# Redesigning a minibinder against a Bacillus DUF2507 protein

The target is a DUF2507 domain-containing protein from Bacillus.

Target sequence: MQRKRGIFVKTEKTLLLDELTVSAFAVELLRHDLLDEILGKEKDFILYCAGKRIADKYPLYSIEEMVQFFNSAGWGILQLEKEKNDELQFSLTGSLITFRLQQKATFQLEAGFLAAQIQRQKKLIAECHEQTNNRREKVTFTVRWDIKDSVENNL

Starting binder: NTDEAIRGLNAEQLADYFATPEGRQHFDYYTAPNGDGLMTQAQFVRLLREAHGDSKKALDILERHQSYFEFNEESGFYTIDFDTFLEILEEERQ

Modelled complex:
């Protein structure tokens, strides 16, 4: 995986995938139906941890890169709504997001991904809480960290 | 009541230490800034880093036990109580 000036740069292998398309149904069959069947009650926890693993495979160093990754991965339209000294609040929208909200789908994969990316960028232990809102057809992700605890400084 | 008491303890010794009154006071030392007796993920990692001298090991332990942490609406952080903390240490004994 390669990085280029605030733009998520794909490897040669992943560039070949850009030339192929699949339906949203094909993606949701795996992501929703299959995962519900095999993960069971621990699905949310497993997906949160898997999101952190994906973030390690595709490390991102800016909010702009995270937005571009969400678009490239088909995860929806990610937008930063609020920034505080110890918090970032994002919204996630899009037609697939509206559909997934109606299906009561989990967004823990995205939450874990965001937590790990912000942890890397802030160098502080970060966590992400998701809140779904069917009426507003969006997911809100609140990423928080403790400014006193640095991953590197805790060494 | 310093982190010196836990440095270099193996998983069995760490579980045994926190099961004592001194261990409870040590937990309370970490959670005191919160005012609610609950330990955040950052505090948990910092404690384990001090005990093991290894941030990667501390983060791996957090990940293995991520499901124990519950969102606290009042603080806005995912937290565990003392009994849950002890349960995690007991599981790491193995």
């Amino acid at each position: 995986m390669q990085r280029k000036r605030g733009i998520f740069v794909k490897t040669e292998k992943t560039l070949l995938l850009d030339e192929l398309t699949v339906s949203a149904f094909a993606v949701e069959l795996l992501r929703h139906d299959l995962l519900d069947e095999i993960l069971g009650k621990e699905k949310d926890f497993i997906l949160y941890c898997a999101g952190k693993r994906i973030a390690d495979k595709y490390p991102l160093y800016s909010i702009e890169e995270m937005v571009q990754f969400f678009n490239s991965a088909g995860w929806g339209i990610l937008q930063l709504e609020k920034e505080k000294n110890d918090e970032l609040q994002f919204s996630l929208t899009g037609s697939l997001i509206t559909f997934r909200l109606q299906q009561k789908a989990t967004f823990q994969l995205e939450a874990g991904f965001l937590a790990a990316q912000i942890q890397r960028q802030k160098k502080l232990i970060a966590e992400c809480h998701e809140q779904t809102n069917n009426r507003r057809e969006k997911v809100t992700f609140t990423v928080r960290w403790d400014i006193k605890d640095s991953v590197e400084n805790n060494l | 009541n310093t982190d010196e008491a836990i440095r270099g303890l193996n998983a069995e010794q760490l579980a045994d230490y926190f099961a004592t009154p001194e261990g409870r006071q040590h937990f309370d030392y970490y959670t005191a800034p919160n005012g609610d007796g609950l330990m955040t993920q950052a505090q948990f990692v910092r404690l384990l880093r001090e005990a093991h001298g290894d941030s990667k090991k501390a983060l791996d332990i957090l990940e293995r036990h991520q499901s124990y942490f519950e969102f606290n609406e009042e603080s806005g952080f995912y937290t565990i109580d003392f009994d849950t903390f002890l349960e995690i240490l007991e599981e790491e004994r193995q």

Nothing here is measured in a lab: every structure and outcome is a computed prediction.

## Round 1

The binder's first replacements are Arg49→Tyr, Arg64→Ser and Tyr78→Phe. Arg49 rests against target Asn154, and Arg64 grazes target Phe45. Tyr78, in the binder's second strand, lies against target Glu127 and His129 and makes a backbone hydrogen bond to Glu127.

The variant is predicted to bind worse, so the starting binder remains the working design. Tyr49 shifts to target Asn153, Ser64 makes no lasting contact, and Phe78 keeps the tyrosine's partners. These small changes don't clearly explain the loss.

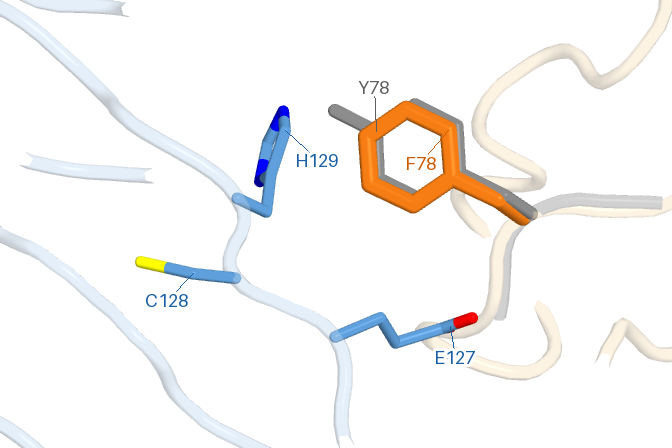
Tyr78→Phe beside target Glu127, Cys128 and His129, with the old side chain gray, the new one orange and target residues blue. The close-ups each come from a single predicted structure, whose polar contacts are dashed; the text goes by what most predictions agree on, which may be fewer bonds.

## Round 2

Next come Ala42→Ser, Ser55→Met and Phe71→Leu. Ala42, in the fourth helix, nestles against target Ile125 and Asp149. Ser55 touches target Leu155, and Phe71, in the first strand, meets target His129.

Against the target, this variant is modelled to perform far worse than the working design. It cannot be placed reliably, so its contacts are unknown. Losing the aromatic ring beside the histidine is one possible cost.

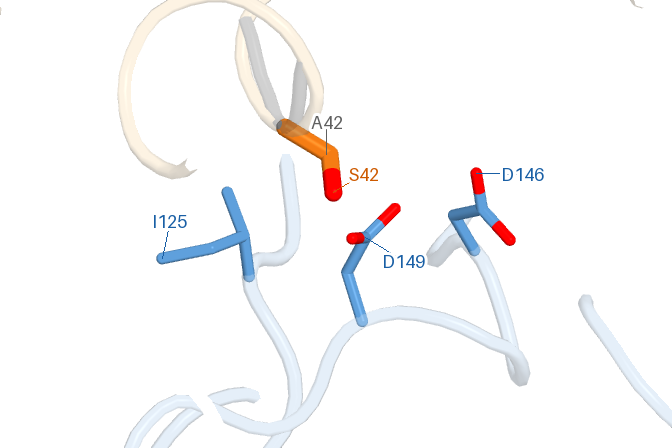
Ala42→Ser, overlaid on the earlier pose, with target Ile125, Asp146 and Asp149.

## Round 3

This round combines Ala42→Glu, Gln66→Arg and Gly76→Glu. Ala42 borders target Ile125 and Asp149, while Gly76 bonds through its backbone to target Arg144. Gln66, in the fifth helix, sits against target Phe45, Tyr48 and Cys49 and hydrogen-bonds to Lys52.

Bearing these replacements, the binder is expected to bind far less strongly, and no dependable pose emerges. Like charges may be to blame: Glu42 would approach the target's aspartate, and Arg66 its lysine.

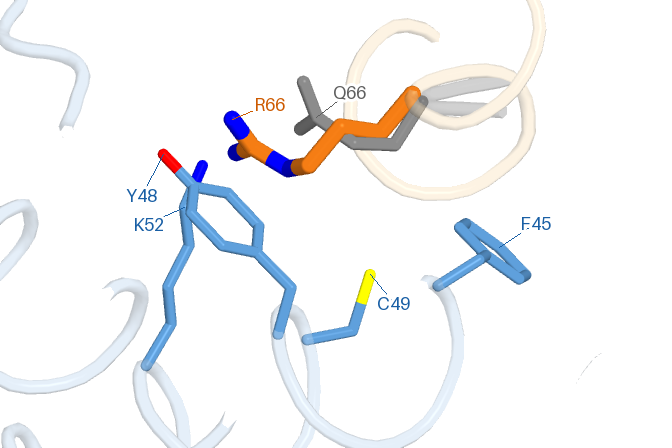
Gln66→Arg, overlaid on the earlier pose, with target Phe45, Tyr48, Cys49 and Lys52.

## Round 4

The replacements are Arg49→Leu, Phe71→Gln and Ser75→Gly. Arg49 and Phe71 touch target Asn154 and His129, respectively, and the loop residue Ser75 makes a backbone hydrogen bond to target Arg144.

The variant is predicted to bind far worse, with its placement uncertain. Glutamine gives up a flat ring and glycine may loosen the loop, but the three effects cannot be separated.

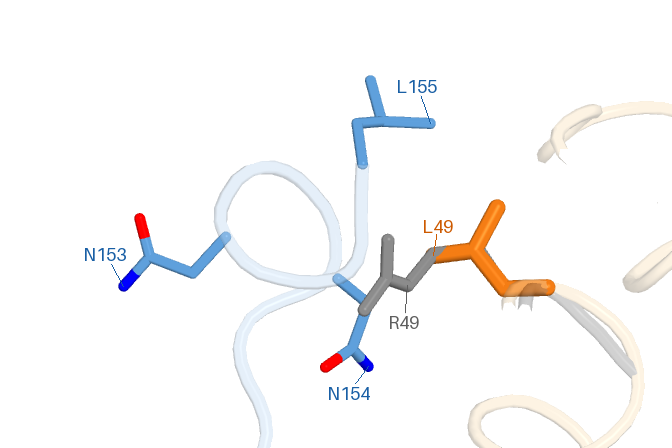
Arg49→Leu, overlaid on the earlier pose, with target Asn153, Asn154 and Leu155.

## Round 5

Here Gln41→Met and Phe77→Tyr accompany Ser75→Gly. Gln41 leans on target Glu127, and Ser75 bonds to target Arg144. Phe77, in the second strand, lies among target Glu127, Arg144 and Trp145.

In the prediction, the variant performs far worse than the working design and finds no convincing pose. Ser75→Gly is shared with the previous round, which makes it a suspect without proving anything.

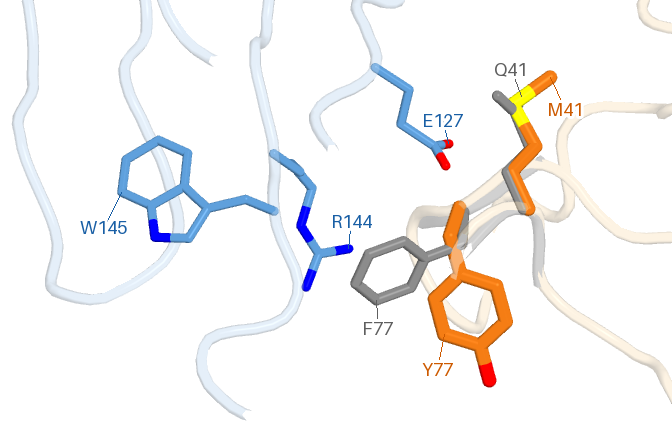
Phe77→Tyr and Gln41→Met, overlaid on the earlier pose, with target Glu127, Arg144 and Trp145.

## Round 6

This set is Gln25→Lys, Phe71→Trp and Gly76→Gln. Gln25 has no regular partner on the target. Phe71 touches target His129, and Gly76 has its backbone bond to target Arg144.

With these replacements, the binder is expected to bind less strongly. Yet Trp71 still meets His129, and Gln76 keeps the bond while adding side-chain contact with Arg144. Lys25 stays uninvolved, and binder Arg49 picks up target Asn153. The contacts leave the decline unexplained.

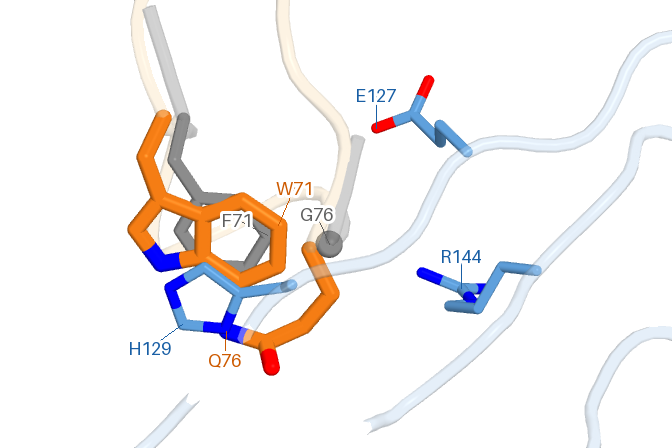
Gly76→Gln and Phe71→Trp with target Glu127, His129 and Arg144.

## Round 7

Gln41→Tyr, Ala42→Ile and Arg49→Leu all fall in the fourth helix. Gln41 touches target Glu127, Ala42 target Ile125 and Asp149, and Arg49 target Asn154.

The variant is computed to bind far worse and has no trustworthy pose. Every larger residue tried at position 42 has come with a large loss, suggesting limited room, though none was tested alone.

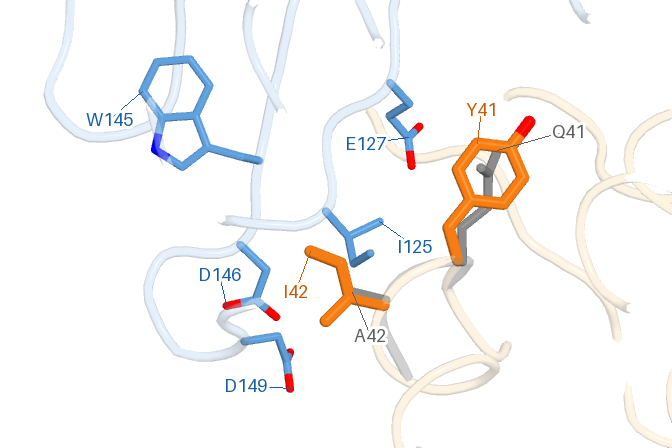
Ala42→Ile and Gln41→Tyr, overlaid on the earlier pose, with target Ile125, Glu127, Trp145, Asp146 and Asp149.

## Round 8

Glu74→Ala, Gly76→Leu and Thr79→Val lie in and around the second strand. Only Gly76 consistently engages the target, through its backbone bond to Arg144.

Against the target, the variant is modelled to fare far worse than the working design, and its position is unresolved. All three replacements add hydrophobic character, which may suit this strand's charged surroundings poorly.

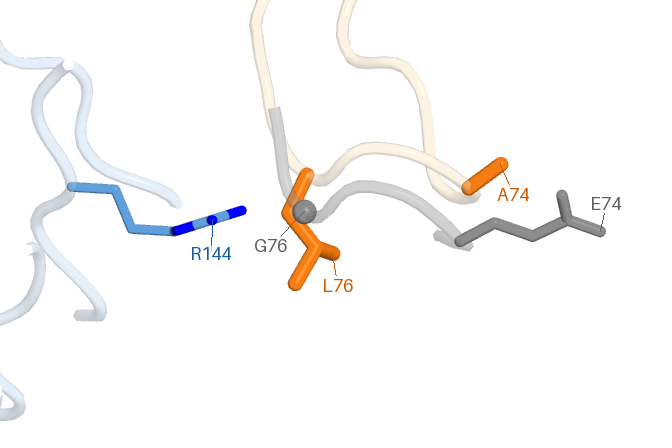
Gly76→Leu and Glu74→Ala with target Arg144.

## Round 9

Now Leu59→Tyr joins Gly76→Ser and Tyr78→Phe. Leu59 brushes target Gln119 and Ile125. Gly76 and Tyr78 make backbone bonds to target Arg144 and Glu127, respectively.

Carrying these replacements, the binder is predicted to bind far less strongly, with no reliable arrangement on the target. Phe78 kept its contacts in round 1, so suspicion leans toward the other two, perhaps through crowding by Tyr59.

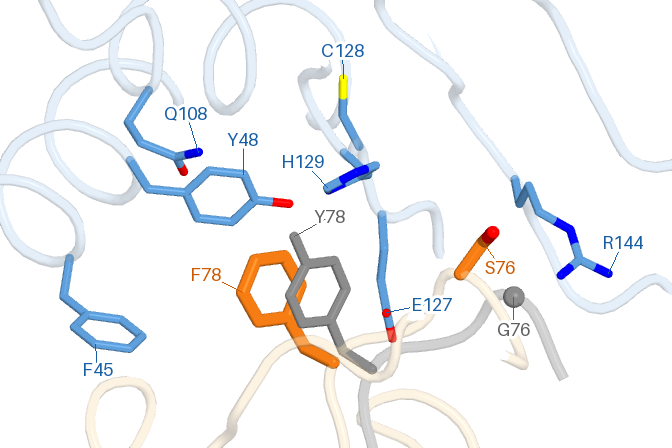
Tyr78→Phe and Gly76→Ser with target residues including Glu127, His129 and Arg144.

## Round 10

The replacements are Arg49→Lys, Gln66→His and Phe77→Val. Arg49 touches target Asn154. Gln66 meets target Phe45, Tyr48, Cys49 and Lys52, and Phe77 meets target Glu127, Arg144 and Trp145.

The variant is expected to bind far worse, and its pose is uncertain. Histidine may not reproduce glutamine's hydrogen bond to Lys52, and valine may be too short to span its site.

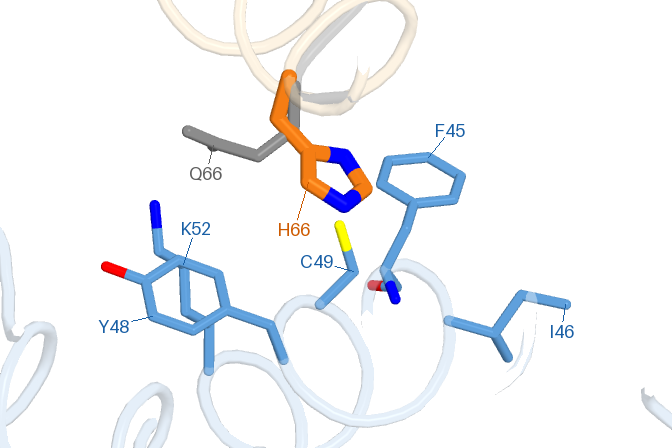
Gln66→His, overlaid on the earlier pose, with target Phe45, Tyr48, Cys49 and Lys52.

## Round 11

This round tries Ser67→Pro, Phe71→Met and Tyr78→Phe. Ser67, in the fifth helix, touches target Phe45, while Phe71 and Tyr78 both rest against target His129.

The modelled variant performs far worse than the working design and cannot be positioned with confidence. Proline may distort the helix, and both neighbors of His129 change at once.

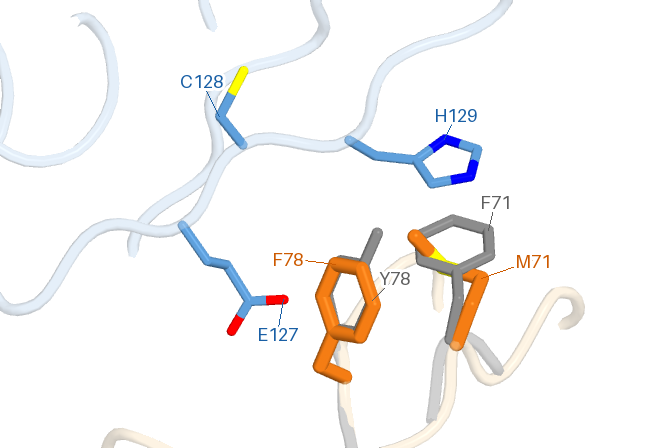
Tyr78→Phe and Phe71→Met, overlaid on the earlier pose, with target Glu127, Cys128 and His129.

## Round 12

Next are Thr40→Arg, Ser55→Glu and Glu63→Asp. Thr40 sits in a loop with no lasting target contact, and Ser55 touches target Leu155. Glu63, in the fifth helix, lies against target Cys49 and forms a salt bridge with Arg53.

Bearing these replacements, the binder is predicted to bind more strongly, and it becomes the working design. Asp63 stays against Cys49 but now pairs with target Lys52. Glu55 grazes target Ile125, Arg40 has no regular partner, and binder Gln66 loses target Phe45. The shorter acid may fit this basic patch better, though the credit belongs to the set.

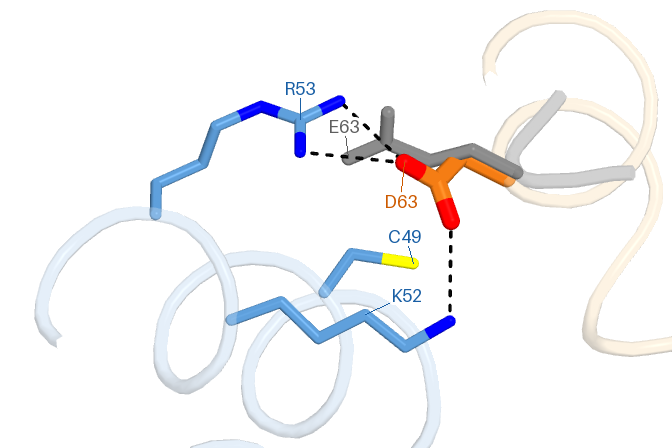
Glu63→Asp with target Cys49, Lys52 and Arg53.

## Round 13

The new working design receives Arg46→Pro, Arg49→Tyr and Phe77→Trp. In this design neither arginine consistently reaches the target, and Phe77 touches target Glu127 and Arg144.

The variant is computed to bind worse and is set aside. Trp77 keeps both partners and adds target Trp145 and Asp146, while Pro46 and Tyr49 remain unengaged. Proline may disrupt the fourth helix, or a larger ring may be a poor match for charged neighbors.

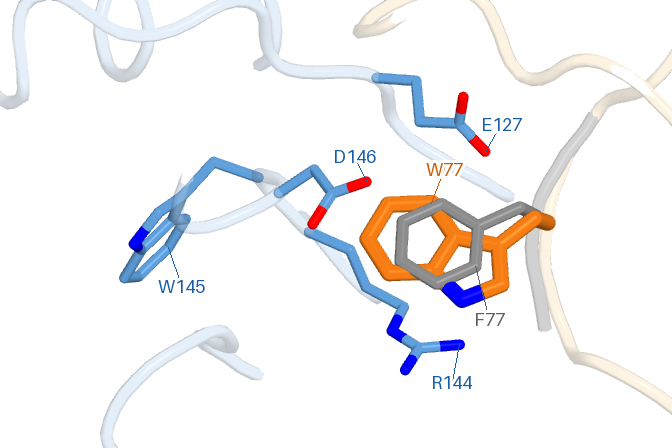
Phe77→Trp with target Glu127, Arg144, Trp145 and Asp146.

## Round 14

This set is Ser67→Gly, Gly76→Lys and Phe77→Arg. Ser67 touches target Phe45, Gly76 has its backbone bond to target Arg144, and Phe77 lies against target Glu127 and Arg144.

Against the target, the variant is predicted to perform better than the working design, and it takes over that role. Arg77 keeps both contacts and forms salt bridges with target Glu127 and Asp146. Binder Arg40, from round 12, now pairs with Asp146 too. Lys76 retains the backbone bond and lies along Arg144, although binder Ser75 loses its own bond there. Gly67 only skims Phe45.

Matching positive charge to the two acids is a plausible explanation, but no replacement is isolated.

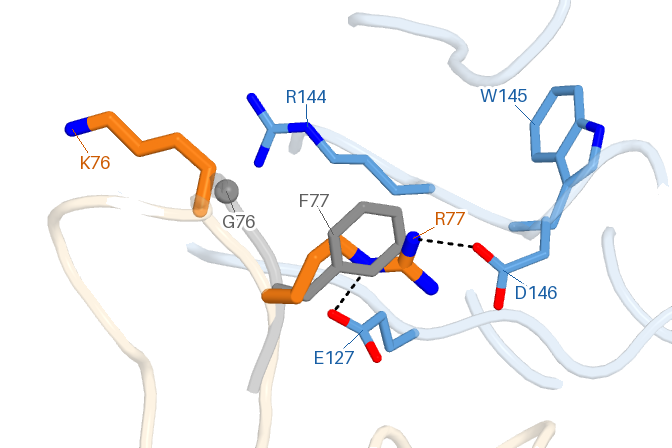
Phe77→Arg and Gly76→Lys with target Glu127, Arg144, Trp145 and Asp146.

## Round 15

The replacements are Leu59→Val, Gly67→Ala and Tyr78→Glu. Leu59 lightly touches target Gln119 and Ile125, as Gly67 does target Phe45. Tyr78 lies against target Glu127 and His129 and now hydrogen-bonds to both.

With these changes, the binder is expected to bind far less strongly, and no credible pose appears. Glu78 would remove the ring and bring negative charge near Glu127, a likely cost.

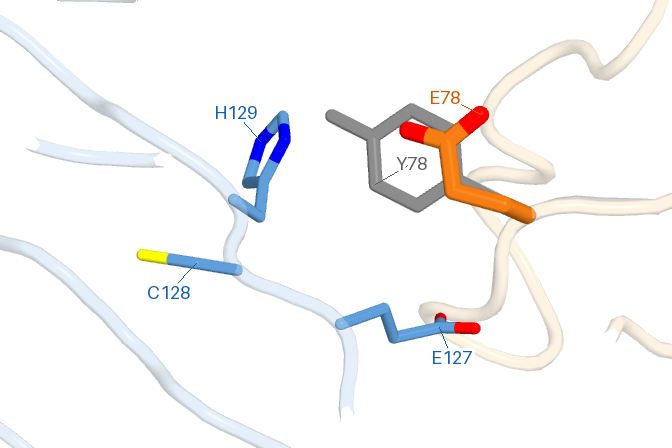
Tyr78→Glu, overlaid on the earlier pose, with target Glu127, Cys128 and His129.

## Round 16

Tyr29→Ile and Tyr30→Met come with Tyr78→Asp. The first two tyrosines, in the third helix, have no regular target contacts, while Tyr78 engages target Glu127 and His129.

The variant is predicted to bind far worse, with no settled placement. An acid at position 78 again seems unsuitable, although the helix replacements could also disturb the binder's fold.

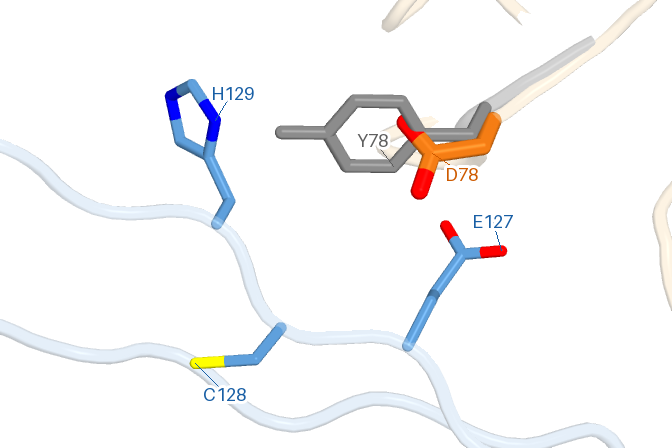
Tyr78→Asp, overlaid on the earlier pose, with target Glu127, Cys128 and His129.

## Round 17

This round combines Arg40→Met, Gln41→Leu and Arg77→Gln. Arg40 pairs with target Asp146, Gln41 grazes target Ile125 and Glu127, and Arg77 bridges target Glu127 and Asp146.

In the model, the variant performs far worse than the working design, and its pose is unreliable. Neutral side chains cannot form these salt bridges, which probably accounts for much of the loss.

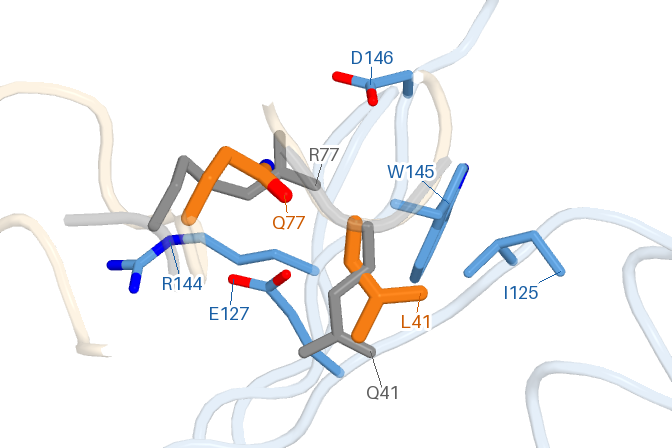
Arg77→Gln and Gln41→Leu, overlaid on the earlier pose, with target Ile125, Glu127, Arg144, Trp145 and Asp146.

## Round 18

Here the replacements are Gln66→Lys, Phe71→Trp and Arg77→Lys. Gln66 touches target Tyr48 and Cys49 and bonds to Lys52. Phe71 meets target His129, and Arg77 spans target Glu127 and Asp146.

Bearing these replacements, the binder is predicted to bind far less strongly and cannot be placed reliably. Lys66 may repel target Lys52. Lys77 keeps the charge but lacks arginine's broad tip, which may be needed to reach both acids.

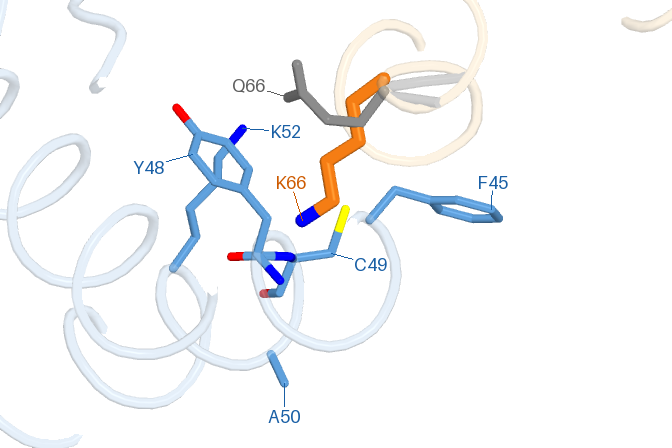
Gln66→Lys, overlaid on the earlier pose, with target Phe45, Tyr48, Cys49 and Lys52.

## What this target wants

The best design comes from round 14 and carries Thr40→Arg, Ser55→Glu, Glu63→Asp, Ser67→Gly, Gly76→Lys and Phe77→Arg. It is predicted to bind far better than the start, with a confidently modelled interface.

Final binder: NTDEAIRGLNAEQLADYFATPEGRQHFDYYTAPNGDGLMRQAQFVRLLREAHGDEKKALDILDRHQGYFEFNEESKRYTIDFDTFLEILEEERQ

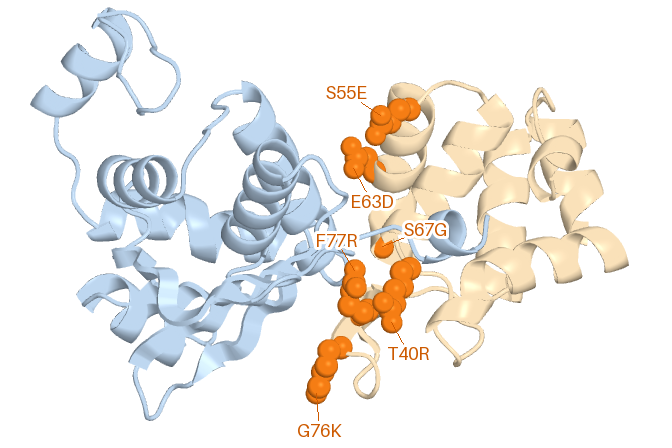
The final complex, with the target pale blue, the binder pale orange and side chains that differ from the start as orange spheres.

Because replacements always came in groups, preferences at single positions are inferences. The predictions favor a binder strand whose backbone bonds to target Arg144 and Glu127 from positions 76 and 78. Lys76 suits the first site, while Tyr78 and Phe71 supply rings against target His129.

They also favor complementary charge: Arg77 between target Glu127 and Asp146, Arg40 beside Asp146, Arg46 beside Asp149, and Asp63 paired with target Lys52. Neutral Gln66 bonds to that same lysine, and compact Ala42 and Val45 sit against target Ile125.

The changes to avoid, on these predictions, are acids at binder position 78, positive charge at 66, larger residues at 42, prolines in the contacting helices, and loss of the arginines at 40 and 77.